# Designing a minibinder against phosphopantetheine adenylyltransferase

The target is phosphopantetheine adenylyltransferase from Lactobacillaceae, an enzyme of coenzyme A biosynthesis. The chain shown may be one domain of it. The binder is a 63-residue minibinder with three helices and a short C-terminal loop. Every structure and every outcome described here is a model's prediction; none is an experimental measurement.

Target sequence: MSIALFPGSFDPLTNGHLDIIERASLMFDKVVVGVGYNTGKKALFTPEEKLALISEVVSDLPNVEVAIMHGLTVQFMAEIGARFIVRGLRNSKDFEYERDIAGVNSALADVETILLLAKPENQNISSSMVKEIGSMGADNMAKFVPKVVVDALKERLN

Starting design: DEFTREEFIEQLEEELGELPEEYLELLERVFKRRLEESGDEDDEEVRNEVFRDMFDRLFGLDD

In silico complex, binder last:
Amino acid sequence: MSIALFPGSFDPLTNGHLDIIERASLMFDKVVVGVGYNTGKKALFTPEEKLALISEVVSDLPNVEVAIMHGLTVQFMAEIGARFIVRGLRNSKDFEYERDIAGVNSALADVETILLLAKPENQNISSSMVKEIGSMGADNMAKFVPKVVVDALKERLN
Amino acid sequence: DEFTREEFIEQLEEELGELPEEYLELLERVFKRRLEESGDEDDEEVRNEVFRDMFDRLFGLDD
Repeated sequence: MSIALFPGSFDPLTNGHLDIIERASLMFDKVVVGVGYNTGKKALFTPEEKLALISEVVSDLPNVEVAIMHGLTVQFMAEIGARFIVRGLRNSKDFEYERDIAGVNSALADVETILLLAKPENQNISSSMVKEIGSMGADNMAKFVPKVVVDALKERLN
Repeated sequence: DEFTREEFIEQLEEELGELPEEYLELLERVFKRRLEESGDEDDEEVRNEVFRDMFDRLFGLDD
């Protein structure tokens, strides 16, 4: 049984993240979307809110689960029996970091990192950009995030 | 909030215990590579951002 972890803050989940989740769900027996948590970092949504939002978004994907994770990514992978990390690449900076972080993770644990290139339409989408657009009341947030996330952003940012 | 080399190592040691020398050497090589590719090796804020980016990607906290 192949289990992949897609880790991130997901504050909020974007269409870029969803694209990676959907593509990973076709590659592995199970995909776990791991919501990272650190008490020292401010977030727009609580981990529980993110869990609920992401779970609704991926409800049509039977082999995708969502979990809150603490600590190192590779330690969480050992807890859930995952041997693969899935990450998305939007640009060359992402590649350079992810290449080097993959090397570090493989030195810590017996894990493999799978890198998926973002589709052109998603290469400029980030959670930070979405938060900025949402705070300005932009009508086009639906181009960047799933509908349930649009609704959550409007409620949180107003 | 500032995220320094000392804070980076301290948080890793909380999760992993005392770090083996070969692991510290690996982290140092990665830090230097990331810093060189940032383009401003002497800027303390740039150095701290590199440590933050590395930490976030190791802990699933990245954007």

The site on the target has three kinds of surface. One is greasy, with Leu72, Ile101, Val104, Ala107 and Leu108. The second is charged, with Asp94, Glu96, Glu98 and Asp100 lying close to Arg87, Arg90 and Arg99, and with Tyr97 among them. The third is made of loops and strand ends, including Ser9, Gly36, Tyr37, Asn38, Lys41 and Thr73. In the starting design, binder helix 2 runs along the greasy and charged parts, helix 3 reaches Tyr97 and Leu72, and the C-terminal loop meets Ser9, Arg87 and the neighbouring loops.

Each variant below is compared with the parent, meaning the best design so far.

1. In a hypothetical where the parent acquires tyrosine 23 to phenylalanine, which direction would binding move? Result: Upward, most likely, and by a large predicted margin; this variant becomes the parent. Residue 23 sits on binder helix 2. The tyrosine rests against target Val104 and Leu108, and the phenylalanine touches both and adds target Ala107. Nearby, binder Leu16 now reaches target Leu108. Two salt bridges disappear, from binder Arg34 to target Glu96 and from binder Arg57 to target Asp94. A likely reason for the gain is that phenylalanine lacks the polar hydroxyl, which suits a greasy patch.

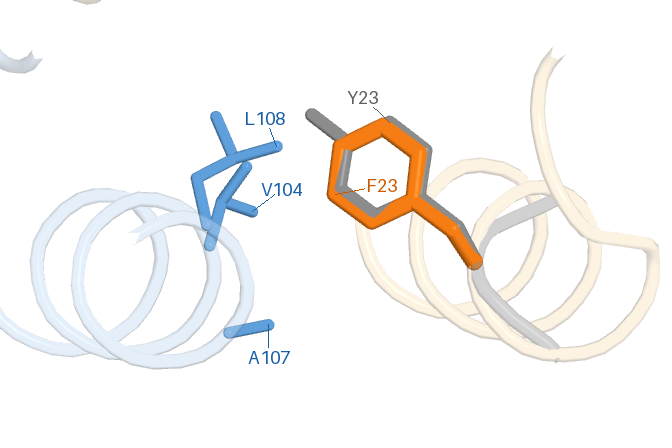
Binder tyrosine 23 to phenylalanine, with the old side chain in gray, the new one in orange and target Val104, Ala107 and Leu108 in blue. Here and below, any dashes link polar atoms that lie close in one sampled model; the text counts only contacts that most of the models share.

2. Should arginine 52 to glutamine plus aspartate 62 to serine be considered a gain-of-binding variant? Result: Yes, it is predicted to gain binding, and both substitutions carry forward. Residue 52, on helix 3, has no lasting contact with the target before or after. Residue 62, in the C-terminal loop, keeps its backbone hydrogen bonds to target Ser9. Its salt bridge with target Arg87 becomes a hydrogen bond, and the negative charge near target Glu98 is gone. Relief from that repulsion may explain the gain, though the pair was not tested separately.

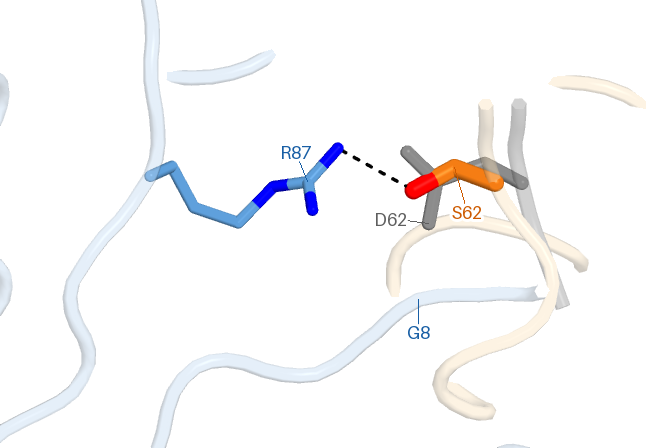
Binder aspartate 62 to serine, beside target Gly8 and Arg87.

3. Could you describe how the variant with glutamate 37 to alanine, aspartate 53 to asparagine and leucine 61 to isoleucine fares against the target compared with the parent? Result: It is predicted to fare about equally, so the parent stays. On helix 2, Glu37 forms a salt bridge with target Arg99 but lies near the like charges of target Glu96 and Asp100; alanine touches none of them. On helix 3, residue 53 trades its packing against target Tyr97 for a backbone hydrogen bond to it. In the loop, Ile61 keeps the leucine's contacts with target Gly36, Tyr37 and Asn38. Perhaps attraction and repulsion at Glu37 roughly cancel, so that losing both costs little.

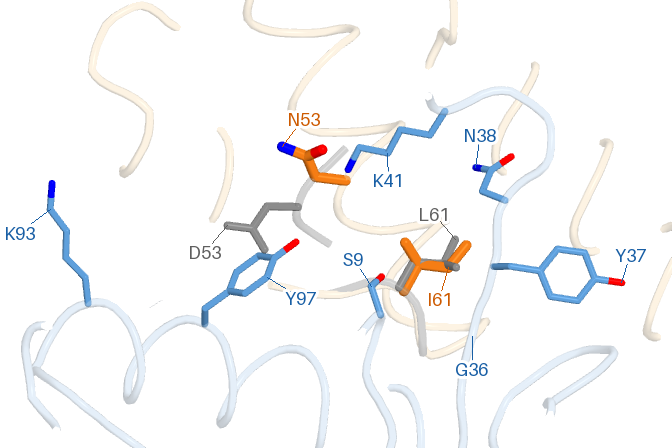
Binder leucine 61 to isoleucine and aspartate 53 to asparagine, among target Gly36, Tyr37, Asn38 and Tyr97.

4. Is binding to the target preserved, improved, or reduced following leucine 61 to arginine? Result: Reduced, and the predicted loss is large; the parent stays. This substitution is alone, so the outcome belongs to it. The leucine nestles against target Gly36, Tyr37 and Asn38, while the arginine keeps only Asn38. Further away, binder Glu37 loses its salt bridge with target Arg99. The likely reason is that a long, charged side chain is a poor substitute for a compact greasy one here.

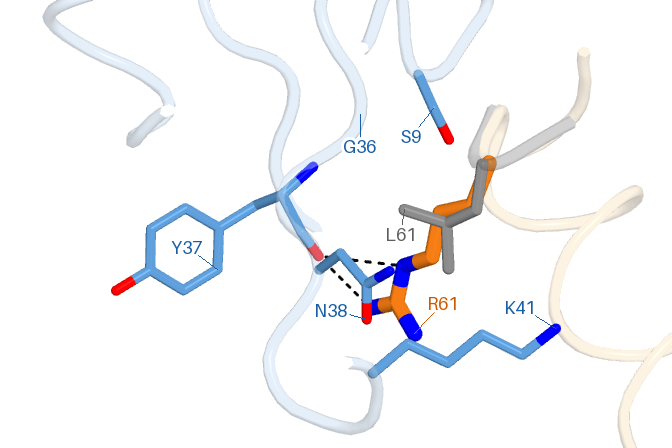
Binder leucine 61 to arginine, near target Gly36, Tyr37, Asn38 and Lys41.

5. In a hypothetical where the parent acquires glutamate 37 to arginine and serine 62 to glycine, which direction would binding move? Result: Downward, most likely, and far; the parent stays. On helix 2, Arg37 gains salt bridges with target Glu96 and Asp100 but now sits near the like charge of target Arg99. In the loop, Gly62 keeps a backbone hydrogen bond with target Ser9 but loses the one to target Arg87. Glycine has no side chain to offer Arg87, which may contribute. The new salt bridges make so large a predicted loss hard to explain from contacts, and the two changes cannot be separated.

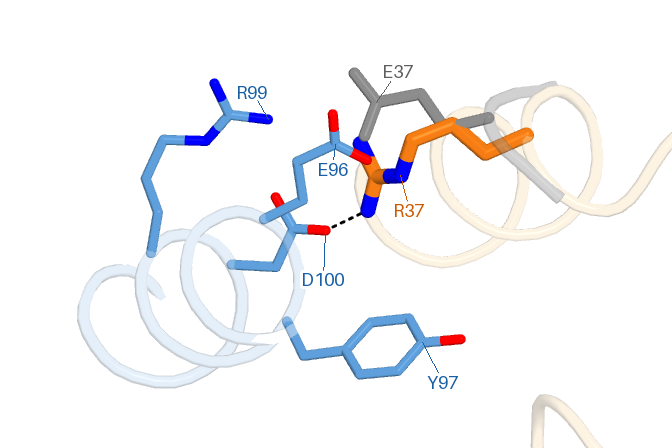
Binder glutamate 37 to arginine, facing target Glu96, Tyr97, Arg99 and Asp100.

6. Should glutamate 15 to arginine plus phenylalanine 59 to methionine be considered a gain-of-binding variant? Result: No, it is predicted to lose binding, by a wide margin, and the parent stays. At residue 15 on helix 1, the parent leans on target Leu72 and makes a backbone hydrogen bond to target Gln75; the arginine keeps neither. At residue 59 on helix 3, methionine still meets target Gly71 and Leu72, as phenylalanine did. Losing the aromatic ring may matter even so, but this pairing cannot show which substitution does the harm.

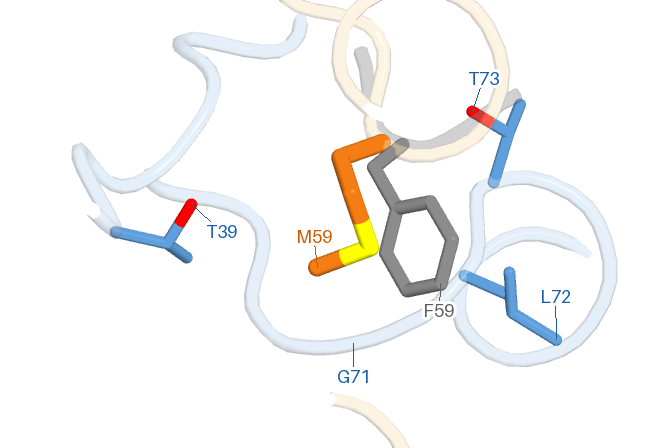
Binder phenylalanine 59 to methionine, against target Gly71, Leu72 and Thr73.

7. Could you describe how the variant with glutamate 37 to asparagine, valine 50 to tryptophan and serine 62 to histidine fares compared with the parent? Result: It is predicted to fare far worse, and the parent stays. Asn37 still touches target Glu96 but loses the salt bridge with target Arg99. Val50, on helix 3, only grazes target Tyr97, and the tryptophan makes no lasting contact at all. His62 keeps the hydrogen bonds to target Ser9 and Arg87 and adds contacts with target Pro7, Gly8 and Ile101. More contact at residue 62 therefore comes with a worse prediction overall. The added bulk at 50 or 62 may fit poorly, but the contacts do not settle it.

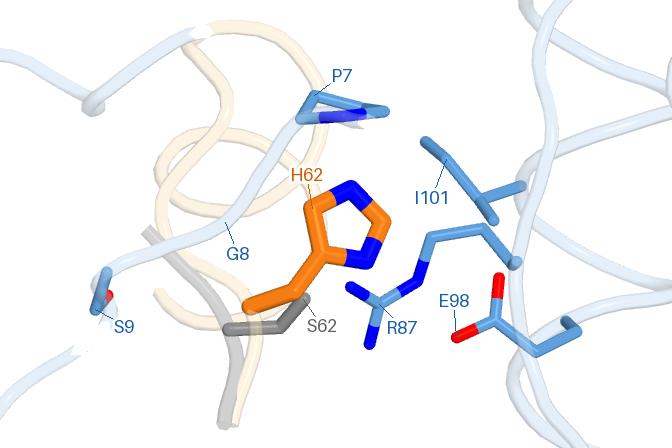
Binder serine 62 to histidine, surrounded by target Pro7, Gly8, Ser9, Arg87 and Ile101.

8. Is binding to the target preserved, improved, or reduced following glutamate 15 to arginine, arginine 33 to lysine and arginine 34 to tyrosine? Result: Reduced, with a large predicted drop; the parent stays. Arg15 keeps its predecessor's contacts this time, and Lys33 keeps the salt bridge with target Asp100. The clearest change is at residue 34 on helix 2, where the arginine's salt bridge with target Asp100 gives way to tyrosine's hydrogen bonds to target Asp100 and the backbone of target Glu96. A neutral side chain probably replaces a positive one poorly beside these acids, though the three substitutions were tested only together.

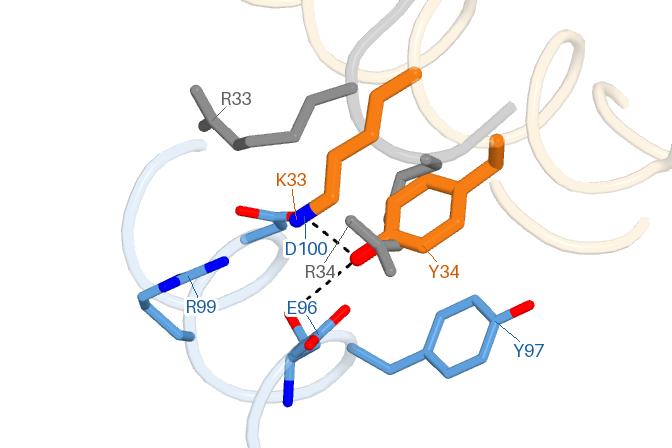
Binder arginine 34 to tyrosine and arginine 33 to lysine, near target Glu96, Tyr97, Arg99 and Asp100.

9. In a hypothetical where the parent acquires arginine 34 to tyrosine, glycine 60 to glutamine and aspartate 63 to glutamine, which direction would binding move? Result: Downward, most likely, and by a large amount; the parent stays. The model does not place this variant reliably, so only the parent's contacts can be read. There, Arg34 pairs with target Asp100, Gly60 makes backbone hydrogen bonds to target Gly36 and Thr73, and Asp63 forms a salt bridge with target Arg90 and hydrogen bonds to target Ser127. Two charged partners are lost at once, which may explain much of the drop, but no single substitution can be blamed.

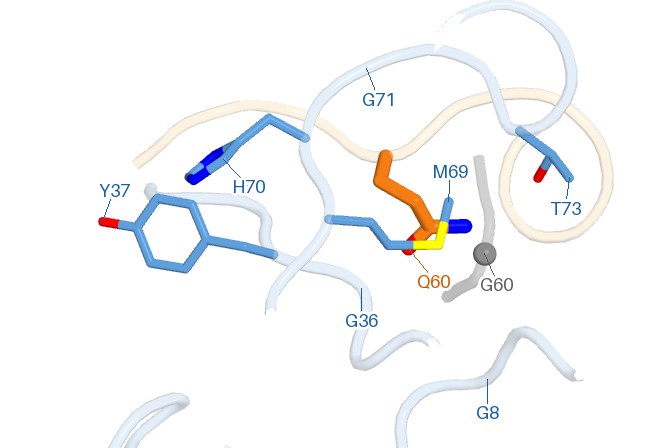
Binder glycine 60 to glutamine, laid onto the earlier design's pose near target Gly36, Tyr37, Gly71 and Thr73.

10. Should aspartate 1 to serine, phenylalanine 51 to tyrosine and phenylalanine 55 to histidine together be considered a gain-of-binding variant? Result: Yes, a plain gain is predicted, and all three carry forward into a new parent. Residue 1 is at the N-terminus, and 51 and 55 are on helix 3. None holds a lasting contact with the target before or after; Phe55 only brushes target Asn38, and His55 gives that up. Elsewhere, binder Leu26 gains contact with target Val104, and binder Asp53 gains a hydrogen bond to target Tyr97. These shifts are small, and the contacts do not really explain the gain.

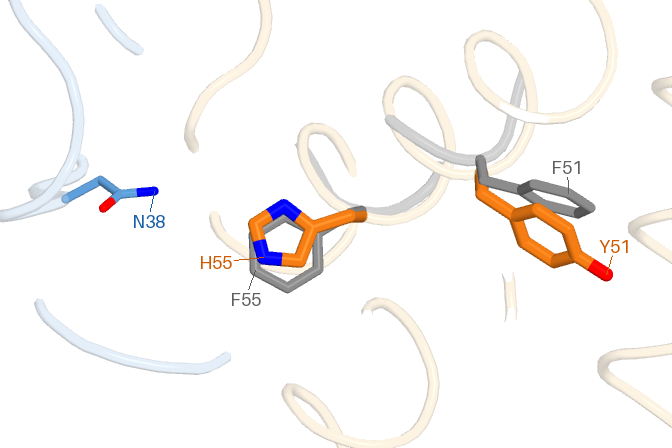
Binder phenylalanine 55 to histidine and phenylalanine 51 to tyrosine, with target Asn38.

11. Could you describe how the variant with glutamate 6 to alanine, glutamate 10 to alanine and glutamate 36 to arginine fares compared with the parent? Result: It is predicted to fare about equally, and the parent stays. Residues 6 and 10 are on helix 1 and residue 36 is on helix 2. None meets the target in either design, and no other contact changes. Even a reversal of charge at 36 leaves the prediction flat, probably because it happens away from the interface.

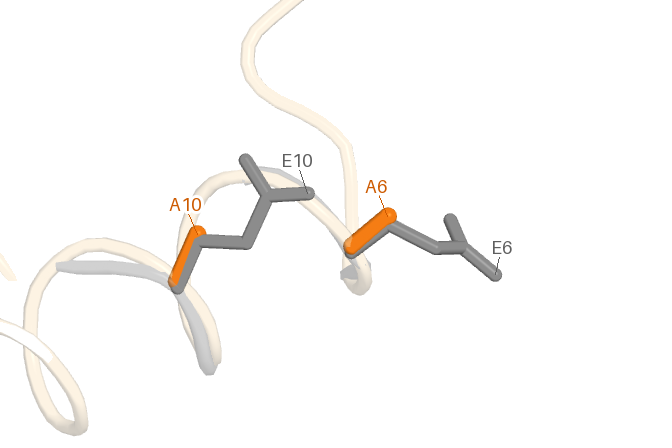
Binder glutamate 6 to alanine and glutamate 10 to alanine, with no target residue close enough to draw.

12. Is binding to the target preserved, improved, or reduced following lysine 32 to methionine and glutamate 37 to alanine? Result: Preserved, according to the prediction, so the parent stays. Residue 32, on helix 2, has no lasting contact with the target either way. Glu37 gives up its salt bridge with target Arg99, and also its closeness to the like charge of target Glu96. As before with alanine here, a favorable and an unfavorable interaction leave together, which may be why little changes.

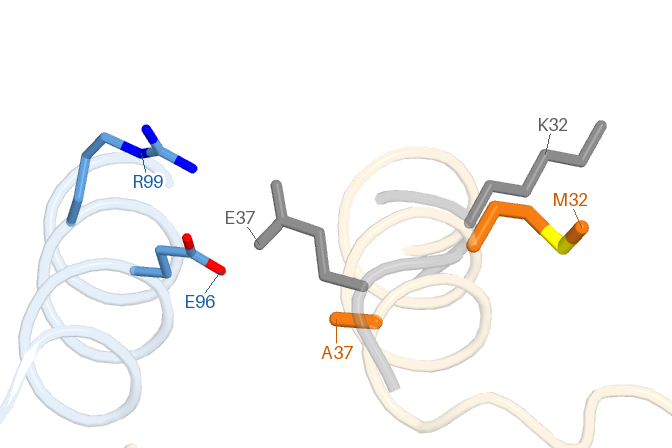
Binder glutamate 37 to alanine and lysine 32 to methionine, with target Glu96 and Arg99.

13. In a hypothetical where the parent acquires arginine 34 to histidine and valine 50 to leucine, which direction would binding move? Result: Downward, most likely, and steeply; the parent stays. Arg34 holds salt bridges with target Glu96 and Asp100. His34 still touches target Glu96 and Tyr97, but offers only a hydrogen bond to target Asp100. Leu50 actually gains contact with target Tyr97, while binder Asp53 loses its hydrogen bond there. The weaker positive character of histidine is the likeliest reason, although the leucine is not cleared.

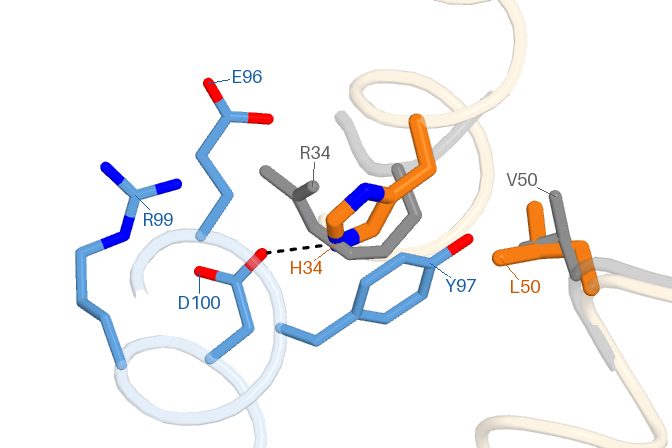
Binder arginine 34 to histidine and valine 50 to leucine, around target Glu96, Tyr97, Arg99 and Asp100.

14. Should leucine 24 to isoleucine be considered a gain-of-binding variant? Result: No, binding is predicted to be neutral, and the parent stays. Residue 24 is on helix 2, next to the important-looking contact at 23, but it has no lasting contact with the target itself. The two side chains are equally greasy and similar in size, so a flat result is unsurprising.

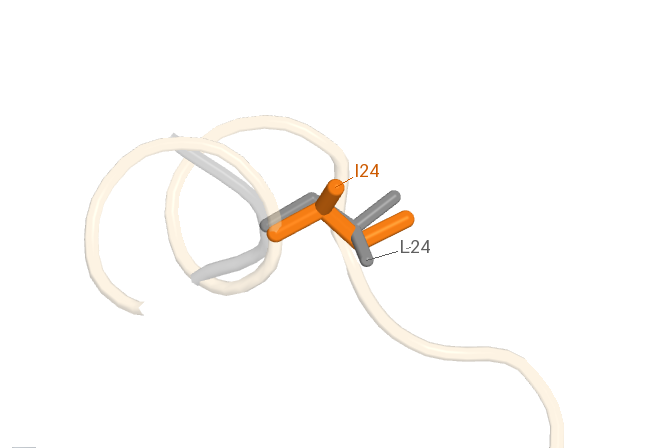
Binder leucine 24 to isoleucine, with no target residue close enough to draw.

15. Could you describe how the phenylalanine 23 to tyrosine variant fares against the target compared with the parent? Result: It is predicted to fare worse, and the parent stays. This restores the starting residue in the newer background. Contact with target Ala107 is lost, while target Val104 and Leu108 are kept, and binder Leu16 no longer reaches target Leu108. It mirrors the first variant: a polar hydroxyl seems unwelcome against this greasy patch.

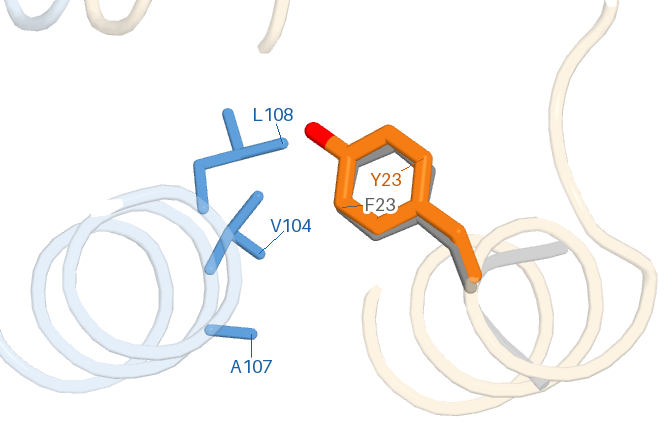
Binder phenylalanine 23 to tyrosine, against target Val104, Ala107 and Leu108.

16. Is binding to the target preserved, improved, or reduced following glutamate 7 to aspartate? Result: Preserved, as far as the model can tell, and the parent stays. Residue 7 is on helix 1 and does not meet the target in either form. The substitution keeps the negative charge and shortens the side chain. A backbone hydrogen bond from binder Asp63 to target His17 drops out, with no visible cost.

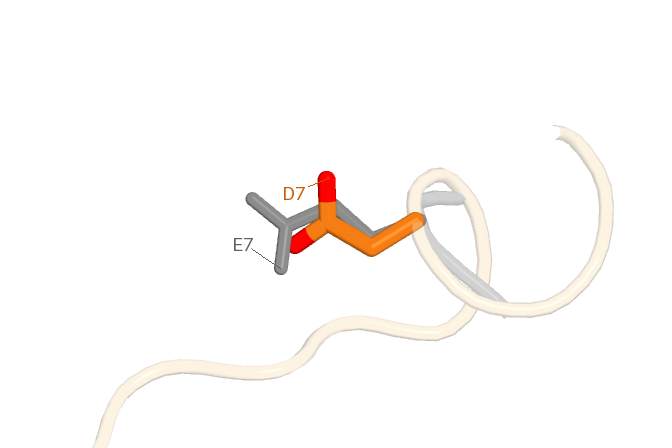
Binder glutamate 7 to aspartate, with no target residue close enough to draw.

17. In a hypothetical where the parent acquires aspartate 53 to glutamate, leucine 58 to arginine and serine 62 to lysine, which direction would binding move? Result: Downward, most likely, and by a large margin; the parent stays. Again the variant has no dependable modelled pose. In the parent, Asp53 hydrogen-bonds to target Tyr97, Leu58 lies against target Ile101 and Val104, and Ser62 hydrogen-bonds to target Arg87. Putting positive charges against a greasy surface at 58 and near an arginine at 62 is probably unfavorable, but their shares cannot be divided.

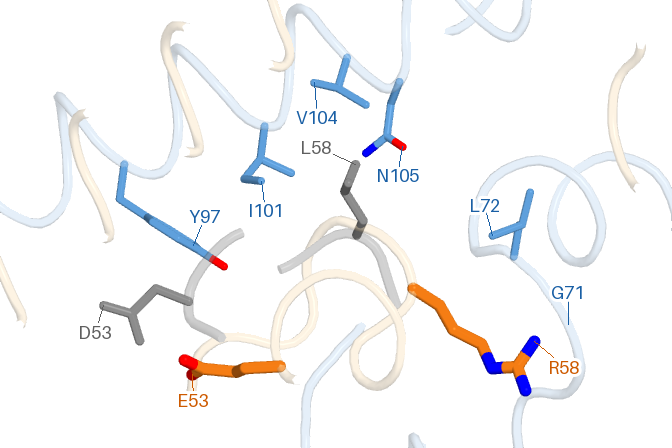
Binder leucine 58 to arginine and aspartate 53 to glutamate, near target Leu72, Tyr97, Ile101 and Val104.

18. Should glutamine 11 to alanine be considered a gain-of-binding variant? Result: No, the prediction is neutral, and the parent stays. Residue 11, on helix 1, does not meet the target before or after. Binder Leu16 loses its contact with target Leu108, yet the prediction holds level. Removing a polar side chain that has no partner on the target probably costs little.

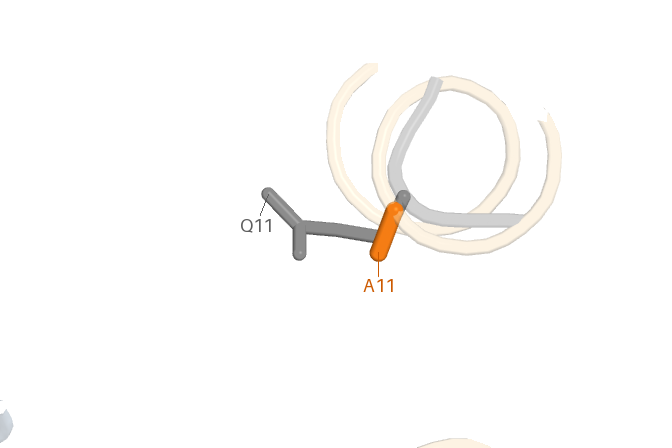
Binder glutamine 11 to alanine, with no target residue close enough to draw.

19. Could you describe how the variant with glutamate 15 to alanine, leucine 16 to tyrosine and aspartate 56 to tyrosine fares compared with the parent? Result: It is predicted to fare far worse, and the parent stays. On helix 1, Ala15 keeps its contacts with target Leu72 and Gln75, and Tyr16 keeps those with target Leu72 and Leu108. On helix 3, Tyr56 rests on target Lys41, where Asp56 had formed a salt bridge. Losing that charge pairing may be part of the reason, but a polar, larger ring at 16 could also contribute.

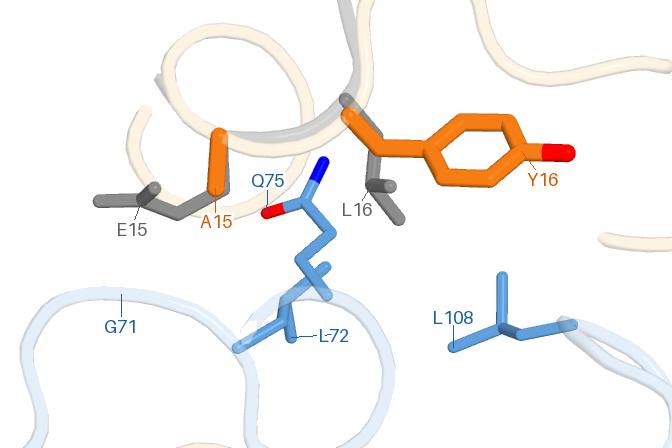
Binder leucine 16 to tyrosine and glutamate 15 to alanine, beside target Gly71, Leu72, Gln75 and Leu108.

The best design overall is the parent that emerged from variant 10. It differs from the start by six substitutions: aspartate 1 to serine, tyrosine 23 to phenylalanine, phenylalanine 51 to tyrosine, arginine 52 to glutamine, phenylalanine 55 to histidine and aspartate 62 to serine. It is predicted to bind far better than the starting design.

Final design: SEFTREEFIEQLEEELGELPEEFLELLERVFKRRLEESGDEDDEEVRNEVYQDMHDRLFGLSD

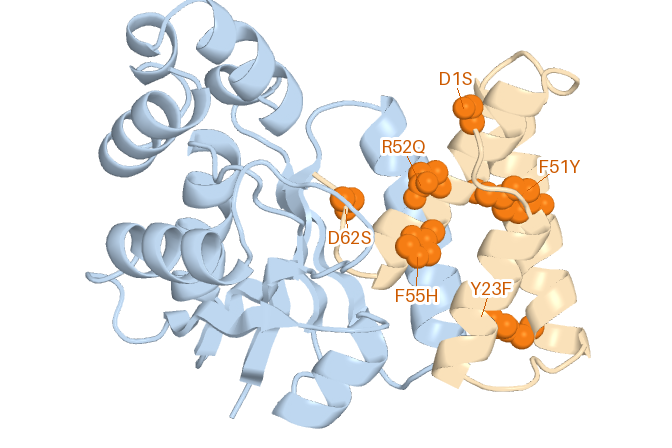
The whole final complex, with the target in pale blue, the binder in pale orange and the side chains that differ from the start as orange spheres.

## What this target wants from a binder

The predictions favor a greasy core. Position 23 has the clearest evidence: phenylalanine beats tyrosine in both directions against target Val104, Ala107 and Leu108. Position 61 wants a compact greasy side chain against target Gly36, Tyr37 and Asn38. Arginine there is strongly disfavored on its own, while isoleucine appears in a neutral combination. Leu16, Leu58 and Phe59 also line greasy parts of the target, and every variant that altered one of them fell sharply, though always alongside other changes.

Around the charged patch, the predictions favor arginine at 34, facing target Glu96 and Asp100. Tyrosine and histidine appear there only in variants that fare far worse, again never alone. Aspartates at 56 and 63 pair with target Lys41 and Arg90, and are probably worth keeping. Glu37 looks dispensable: alanine is tolerated twice, whereas arginine and asparagine appear only in losing combinations.

At 62, serine is the best choice seen, combining backbone hydrogen bonds to target Ser9 with one to target Arg87. Glycine, histidine and lysine all came with large predicted losses, but each had company.

Positions away from the interface, such as 6, 7, 10, 11, 24, 32 and 36, tolerate the changes tried. They are not always irrelevant, since the gain that included 1, 51 and 55 came without direct contacts to account for it. What to avoid, on these predictions, is polar or charged groups against the greasy patch, the loss of positive charge at 34, and the assumption that more contacts mean better binding.